# Side-chain replacements in a minibinder against bacteriophage Gp15

The target was the bacteriophage Gp15 protein from Lachnospiraceae: MNLLVDHLPDAIQVRGIEVPINTDFRASILYNLAVDRQTEPEDVLRAAVLHYVPDIPIGLICQELFEKLNEFYLGGKNEAQKKQAERLKGLSNGKPGYSFELDADLIHAAFMGQYGIDLNTVKYLHWWKFMTLFGGLNDSCEIVKIIGYRTMKLDSKMSMEQRKYYKNLQQRYALPSRQKKSAEIREMEQMLVAGTWSG

The starting design was a 75-residue minibinder: SEELDANGLTPAERRRSRRFFRRLAALMQSLIEMAEADKAAAEAAGLPGSPQIIENDEDAIRFFERVKALAESKI

Here is the predicted structure of the unmutated complex.
């Protein structure tokens, strides 16, 4: 995908039928929030169907639908998302160094400050463009500093005082531990998506 | 201090897991009933597009039944 010349996707193929999807970043954020909470199965299904494909005929709600929606959510092999993943890699559980729930105000402030984009009022921003811009946030943004603290390794070359300082920052900005998925829930997710849910 | 079961779950975690799968099975059953009604409506209408709708609904019912069976096996 080359964002300079390629048309961004606005639909997926399910059983040979083109199904329009809601490509606005808000749909993907709501999907992420539902998956992260994992408290009720109808919340995950509702988030996928309600926010991405609200008018889909019931006969097209199938495993291929969820596979294609998850592929869209992961952005395929978009270069900006690859750079974002590299910057955010570092949490031992494979989770990103940010949370759309807990860091929402900081992400909003960063987009307003760096791009002049008010995420609360913008009419439309394609999910892949949102992730590209998010990965492009510079080190002056508070969210980028906090992601850095969350994901940094405490280097053995640091002084004891440096390690103490950064450890305190890591503790202050730590994301809550998420409940470990049981093997039974992981099996159900694999059946629905035919793959992993890892970002 | 609660003891862990064979899957490493506390009694509270096991209750939440059972509730999760019970509700998932109930949701799948509701979707099966909706798809059966949609299929029946397409059969009654007898329109040129009805065969595709019926086929899609039958495939959806098979998917929902598979998820329901998996969920029930985890209760």
């Amino acid at each position: 995908m080359n964002l300079l010349v390629d048309h961004l996707p606005d639909a997926i193929q399910v059983r040979g039928i083109e199904v329009p999807i809601n490509t606005d970043f808000r749909a993907s954020i709501l999907y992420n929030l539902a998956v992260d909470r994992q408290t009720e199965p109808e919340d995950v299904l509702r988030a996928a169907v309600l926010h991405y494909v609200p008018d889909i005929p019931i006969g097209l709600i199938c495993q291929e639908l969820f596979e294609k929606l998850n592929e869209f959510y992961l952005g395929g092999k978009n270069e900006a998302q690859k750079k974002q993943a590299e910057r955010l890699k570092g949490l031992s559980n494979g989770k990103p160094g940010y949370s759309f729930e807990l860091d929402a105000d900081l992400i909003h402030a960063a987009f307003m400050g760096q791009y002049g984009i008010d995420l609360n009022t913008v009419k439309y921003l394609h999910w892949w463009k949102f992730m590209t811009l998010f990965g492009g946030l510079n080190d002056s943004c508070e969210i980028v500093k906090i992601i850095g603290y969350r994901t940094m390794k405490l280097d053995s070359k640091m002084s004891m005082e440096q390690r103490k300082y950064y450890k305190n920052l890591q503790q202050r900005y730590a994301l809550p531990s998420r409940q470990k998925k049981s093997a039974e829930i992981r099996e159900m997710e694999q059946m629905l998506v035919a793959g992993t849910w890892s970002g | 201090s609660e003891e862990l079961d064979a899957n490493g779950l506390t009694p509270a975690e096991r209750r939440r897991s059972r509730r999760f799968f019970r509700r998932l099975a109930a949701l799948m059953q509701s979707l099966i009933e909706m798809a059966e009604a949609d299929k029946a409506a397409a059969e009654a209408a007898g329109l040129p597009g009805s065969p595709q709708i019926i086929e899609n609904d039958e495939d959806a019912i098979r998917f929902f039944e598979r998820v329901k069976a998996l969920a029930e096996s985890k209760i």

The binder laid two helices across a largely hydrophobic site. Helix 1 ran from target Glu184, Ile185 and Met188, past Pro41 and its acidic neighbours, to Leu45 and Ile58. Helix 2 returned from target Arg15 and Gly59, across Ile61 and Phe66, to Met191 and Leu192.

All structures were computed, as was every verdict on whether binding strengthened, weakened or held; nothing was measured. Each round started from the best design so far, called the reference, and was compared with it.

## Round 1: Val67Phe

Binder Val67, on helix 2, touched only target Met191. Its replacement with phenylalanine raised predicted affinity, and the variant became the reference.

The ring reached target Met188 and Leu192 as well as Met191. Although some neighbouring contacts shifted, the gain probably came from covering more of this hydrophobic patch, where flexible methionines can mould themselves around an aromatic face.

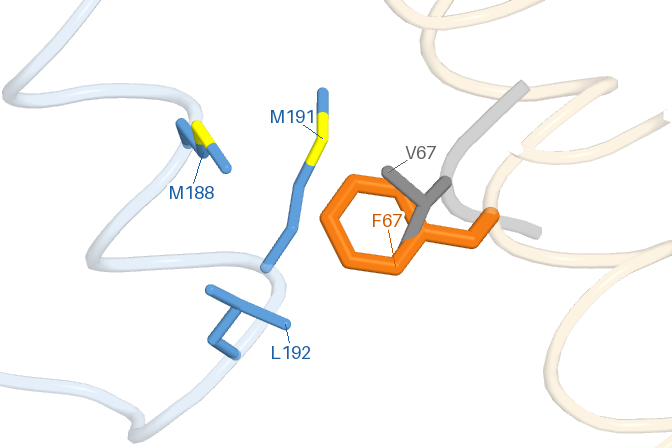
Val67Phe beside target Met188, Met191 and Leu192, with the old side chain gray, the new one orange and target residues blue. Throughout, dashed lines are the polar contacts of just the one model drawn; the text goes by what most predictions agree on, which may be fewer bonds.

## Round 2: Leu24Val/Met34Ile/Phe63Leu

Binder Leu24 lay against target Pro41 and Met188, Met34 against Ile58, and Phe63 against Ile61, Cys62 and Gln63. Predicted affinity fell sharply when all three were replaced.

No reliable bound arrangement emerged. The new residues were still hydrophobic but had less reach, suggesting that shape mattered, though no single replacement could be blamed.

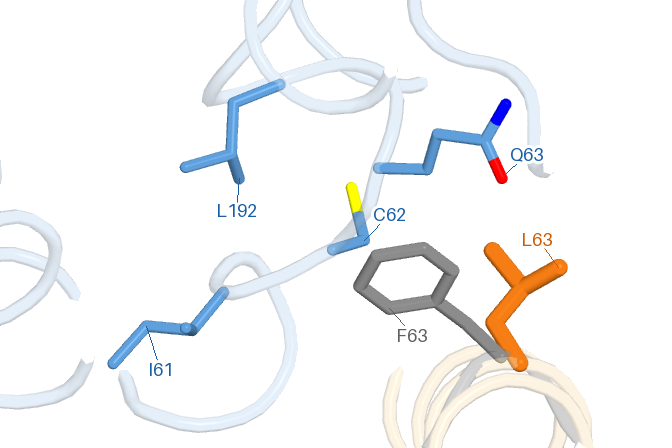
Phe63Leu with target Ile61, Cys62, Gln63 and Leu192.

## Round 3: Phe20Tyr/Asp59Glu/Ala60Ser

On helix 1, Phe20 contacted target Pro41, Glu184, Ile185 and Met188. On helix 2, Asp59 formed a salt bridge with target Arg15, and Ala60 touched Gly59. The replacements left predicted affinity about the same and were not kept.

Tyr20 made a hydrogen bond to target Glu189, and Ser60 bonded to the target backbone at Ile58, Gly59 and Ile61, but Glu59 lost the salt bridge. Gains and losses may have cancelled.

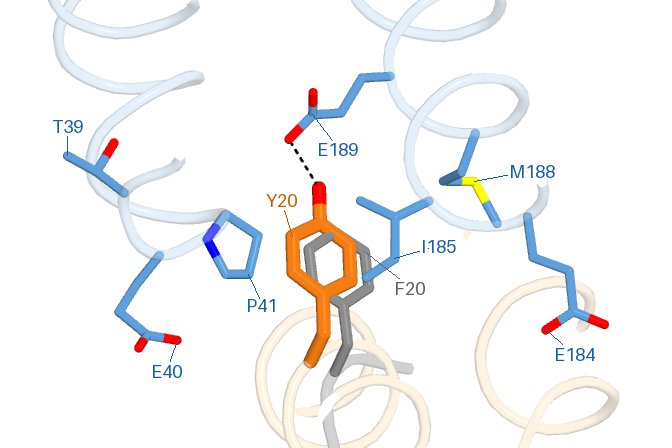
Phe20Tyr among target residues including Pro41, Ile185 and Glu189.

## Round 4: Ser17Asp/Phe20Tyr/Asp59Glu

The same replacements of Phe20 and Asp59 were joined by one at binder Ser17, which had a backbone hydrogen bond with target Glu184. Predicted affinity again held level, and the reference stood.

Tyr20 once more reached target Glu189, while Glu59 gave up the bridge to Arg15. Asp17 bonded to target Ser182 but brought a negative charge close to Glu184, possibly offsetting that benefit.

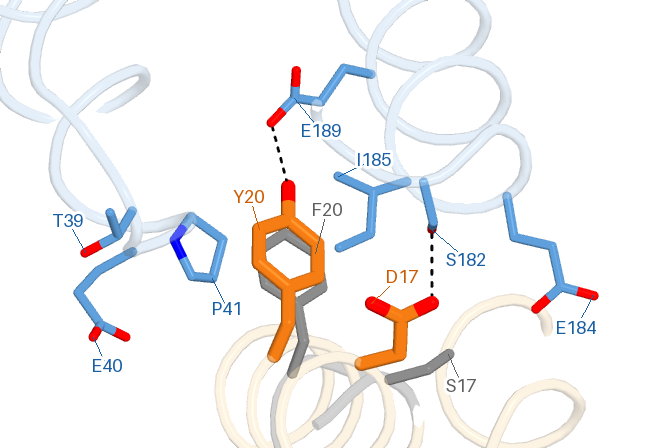
Phe20Tyr and Ser17Asp near target Pro41, Ser182, Glu184, Ile185 and Glu189.

## Round 5: Leu24Phe

Binder Leu24, resting on target Pro41 and Met188, was enlarged to phenylalanine. Predicted affinity fell, so the reference kept leucine.

The ring found no new partners, while binder Arg19 lost its salt bridge to target Glu40 and Lys74 lost contact with Glu187. In this setting, the extra bulk may have disturbed the surrounding fit.

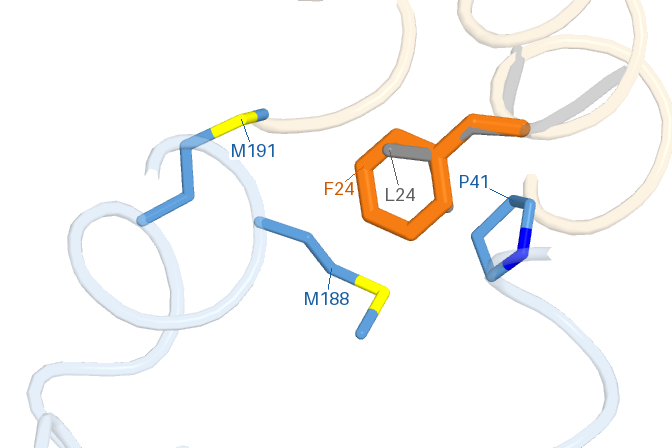
Leu24Phe with target Pro41, Met188 and Met191.

## Round 6: Asp38His

Asp38, toward the end of binder helix 1, leaned on target Ile58. Histidine there lowered predicted affinity and was discarded.

His38 still touched Ile58, so its own contacts did not explain the fall. Binder Asp57 lost a hydrogen bond to the backbone of target Gly59, which may have contributed.

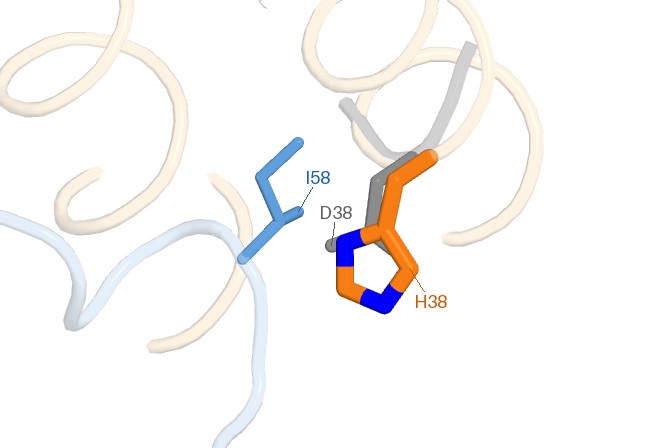
Asp38His next to target Ile58.

## Round 7: Phe20Tyr/Leu24Phe/Leu70Lys

Binder Phe20 and Leu24 shared target Pro41 and Met188, while Leu70 on helix 2 touched Met191. With all three replaced, predicted affinity rose, giving a new reference.

Tyr20 bonded to target Glu189, Phe24 now extended to Leu192, and Lys70 lay along Met188 and Met191, presumably using its hydrocarbon stem. Binder Asn7 and Arg14 also gained polar contacts with target Glu184, and Leu9 met Ser182. Since Leu24Phe alone had been unfavourable, its effect may have depended on its neighbours, but the credit belonged to the combination.

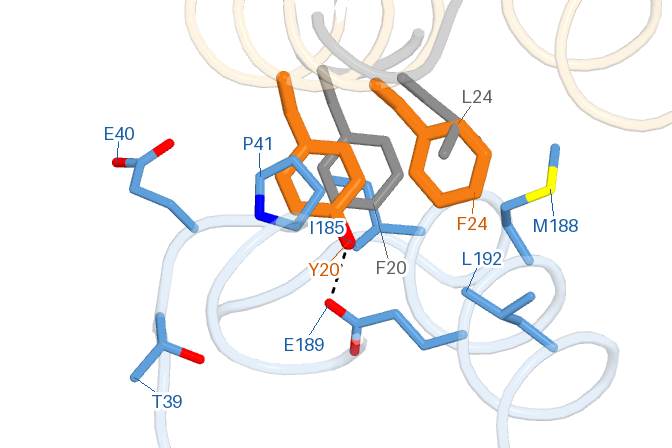
Phe20Tyr and Leu24Phe facing target Pro41, Ile185, Met188, Glu189 and Leu192.

## Round 8: Arg23Val/Leu27Tyr/Phe63Met

Binder Arg23 paired with target Glu40, Leu27 touched Glu42 and Leu45, and Phe63 sat among Ile61, Cys62, Gln63, Phe66 and Leu192. The replacements brought a large fall in predicted affinity.

Tyr27 kept leucine's partners, but Val23 only grazed the target's glutamates, and Met63 touched just Cys62 and Trp197. The bond from binder Tyr20 to target Glu189 also disappeared. Losing both charge pairing and broad aromatic packing was the likely cost.

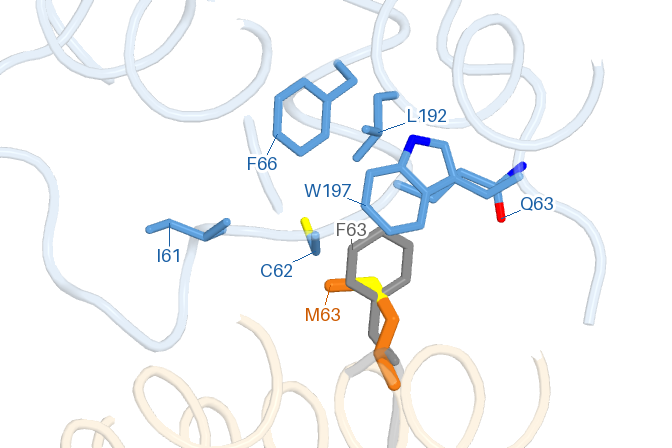
Phe63Met amid target Ile61, Cys62, Gln63, Phe66, Leu192 and Trp197.

## Round 9: Ala35Gly/Asp38Pro/Gln52Lys

Binder Ala35 and Asp38 both met target Ile58, whereas Gln52 had no consistent partner. Predicted affinity dropped steeply.

The variant could not be placed on the target with confidence. Glycine makes a helix more flexible and proline interrupts its hydrogen bonding, so the end of helix 1 may have been destabilized.

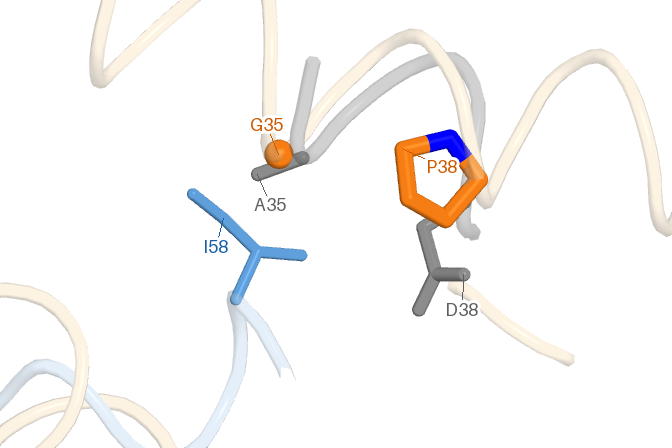
Asp38Pro and Ala35Gly near target Ile58, with the variant laid onto the reference's pose.

## Round 10: Leu27Val

Binder Leu27, against target Glu42 and Leu45, was shortened to valine. Predicted affinity was essentially unchanged, and leucine stayed.

Val27 retained the contact with Glu42 but no longer reached Leu45, which suggested that the latter contact contributed little.

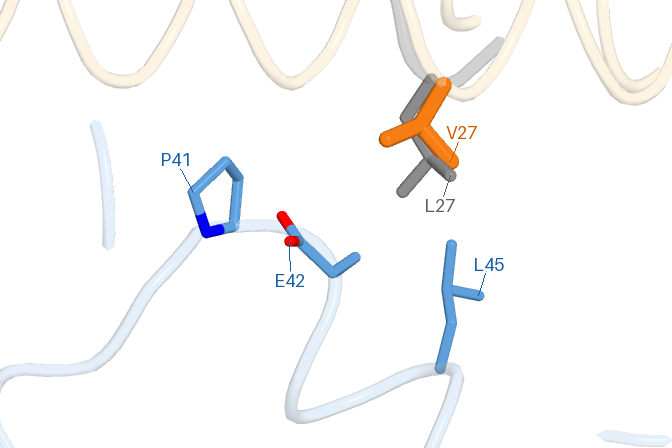
Leu27Val with target Pro41, Glu42 and Leu45.

## Round 11: Leu27Pro

The same leucine, touching target Glu42 and Leu45, next became proline. This time predicted affinity fell far below the reference.

No dependable complex was obtained. Because valine had been tolerated, disruption of the middle of helix 1 was a likelier cause than the smaller side chain.

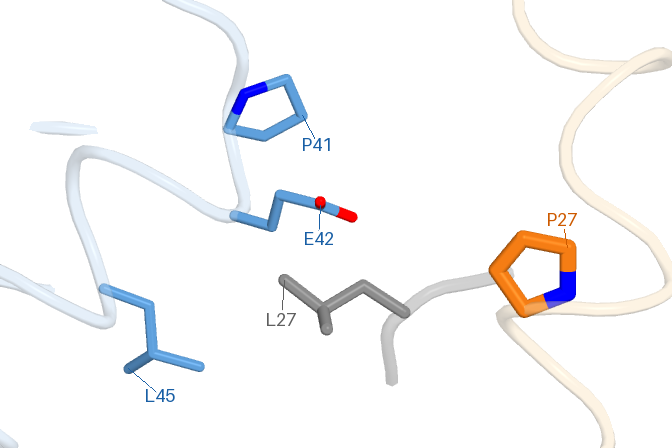
Leu27Pro superimposed on the reference's pose, beside target Pro41, Glu42 and Leu45.

## Round 12: Ser17Gly/Phe64Ser

Binder Ser17 only brushed target Ser182, Glu184 and Ile185, while Phe64 pressed against Ile58 and Ile61. Replacing both cut predicted affinity severely.

The binding geometry became uncertain. Serine could hardly cover two isoleucines as a ring had, although glycine may also have weakened helix 1; the two effects were not separated.

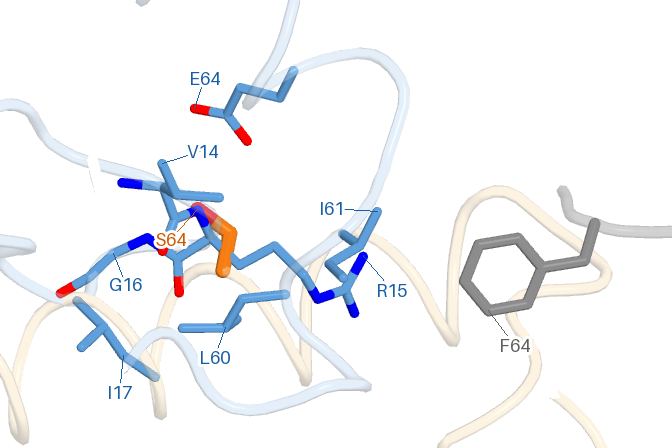
Phe64Ser overlaid on the reference's pose, near target Arg15, Ile17, Leu60 and Ile61.

## Round 13: Phe24Arg/Asn56Asp/Arg66Phe

Binder Phe24 contacted target Pro41, Met188 and Leu192, Asn56 touched Gly59, and Arg66 skimmed Trp197. A large fall in predicted affinity followed the replacements.

New contacts could not be assigned reliably. Putting charged arginine into the hydrophobic surroundings of position 24 was a plausible cause, though the other replacements may have shared in it.

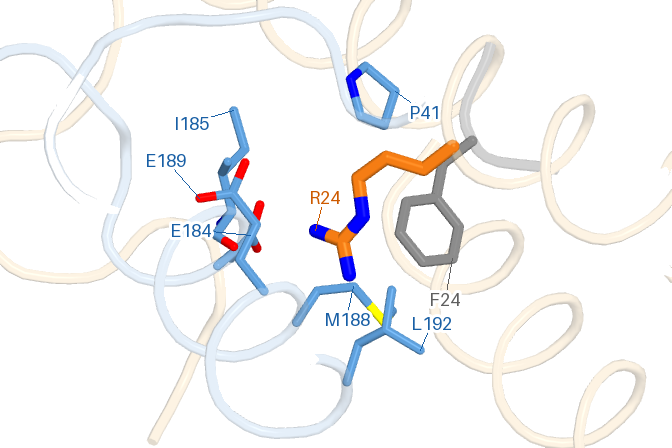
Phe24Arg laid onto the reference's pose, among target residues including Pro41, Met188 and Leu192.

## Round 14: Asp59Ser/Phe63Pro/Lys70Arg

Along binder helix 2, Asp59 paired with target Arg15, Phe63 covered the patch around Cys62 and Phe66, and Lys70 lay on Met188 and Met191. Predicted affinity fell heavily.

The prediction settled on no convincing complex. Proline probably both removed aromatic packing and distorted the helix, while serine could not supply aspartate's charge. The effect of Lys70Arg itself remained unknown.

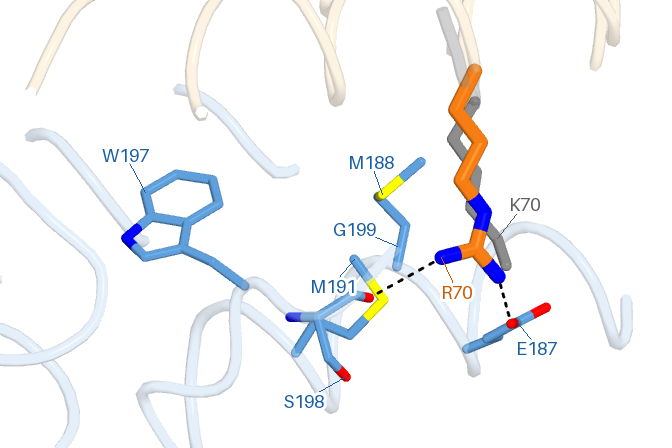
Lys70Arg near target Glu187, Met188, Met191 and Trp197.

## Round 15: Asp57Asn/Ala60Ser

Binder Asp57 hydrogen-bonded to the backbone of target Gly59, and Ala60 rested on the same residue. Predicted affinity rose, and both replacements were carried forward.

Asn57 preserved the existing bond, and Ser60 added bonds to the target backbone at Ile58, Gly59 and Ile61, although binder Ala35 and Asp38 lost touch with Ile58. A small hydroxyl seemed well suited to these backbone groups. Ser60 had made the same bonds without net gain in round 3, however, so its companions, here Asn57 and an intact Asp59, may have mattered.

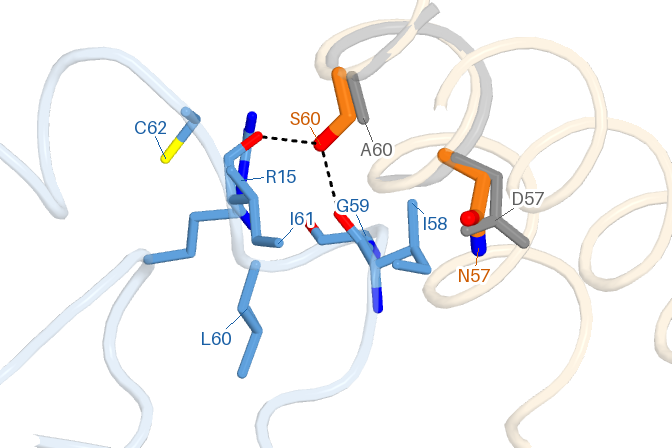
Ala60Ser and Asp57Asn beside target Arg15 and the stretch from Ile58 to Cys62.

## Round 16: Met34Glu/Phe64Trp/Ala71Val

Binder Met34 touched target Ile58, Phe64 covered Ile58 and Ile61, and Ala71 scarcely reached Met188. The variant's predicted affinity was far lower, and the reference was retained.

No trustworthy placement was found. A charge beside Ile58 or an oversized ring at position 64 could each have spoiled the packing, but neither was tested alone.

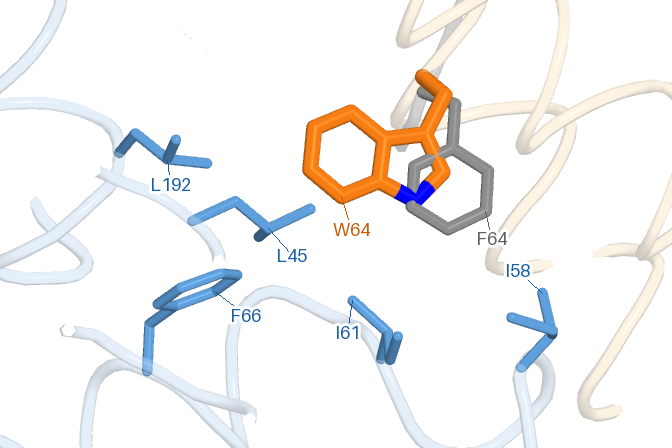
Phe64Trp set onto the reference's pose, with target Leu45, Ile58, Ile61, Phe66 and Leu192.

## The final design

The best design came from round 15 and carried Phe20Tyr/Leu24Phe/Asp57Asn/Ala60Ser/Val67Phe/Leu70Lys. Its predicted affinity was far above that of the start, and its interface was modelled with confidence.

Its sequence was: SEELDANGLTPAERRRSRRYFRRFAALMQSLIEMAEADKAAAEAAGLPGSPQIIENNEDSIRFFERFKAKAESKI

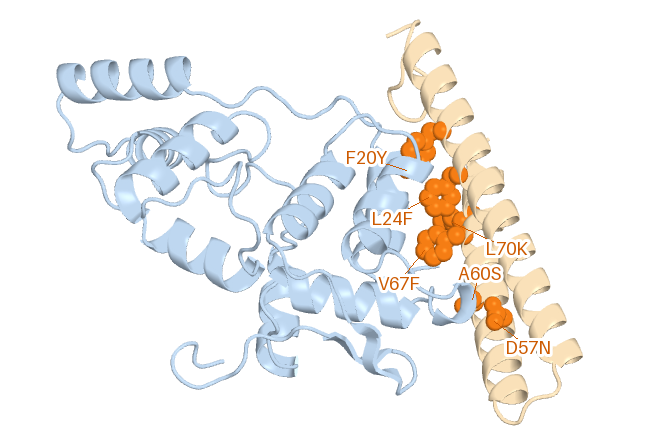
The final complex, with the target pale blue, the binder pale orange and side chains that differ from the start as orange spheres.

## What the target wanted from a binder

The predictions favoured an aromatic centre. Binder Phe67 on target Met188, Met191 and Leu192 was the one gain traced to a single replacement. Phe63 and Phe64 covered the patch from target Ile58 to Phe66, and every combination that altered either fared much worse. Phe24 was favoured only together with Tyr20, whose hydroxyl reached target Glu189, and Lys70, which lay along the methionines.

Around that centre, the favoured design matched polar groups: binder Arg19 and Arg23 faced the target's Glu40 and Glu42 patch, Asp59 paired with Arg15, and Asn57 and Ser60 bonded to the backbone around Gly59. Position 27 accepted either leucine or valine.

The predictions argued against proline within the helices and histidine at position 38. On the less direct evidence of combined replacements, they also disfavoured helical glycine, removal of Arg23, and charged side chains at the hydrophobic positions 24 and 34.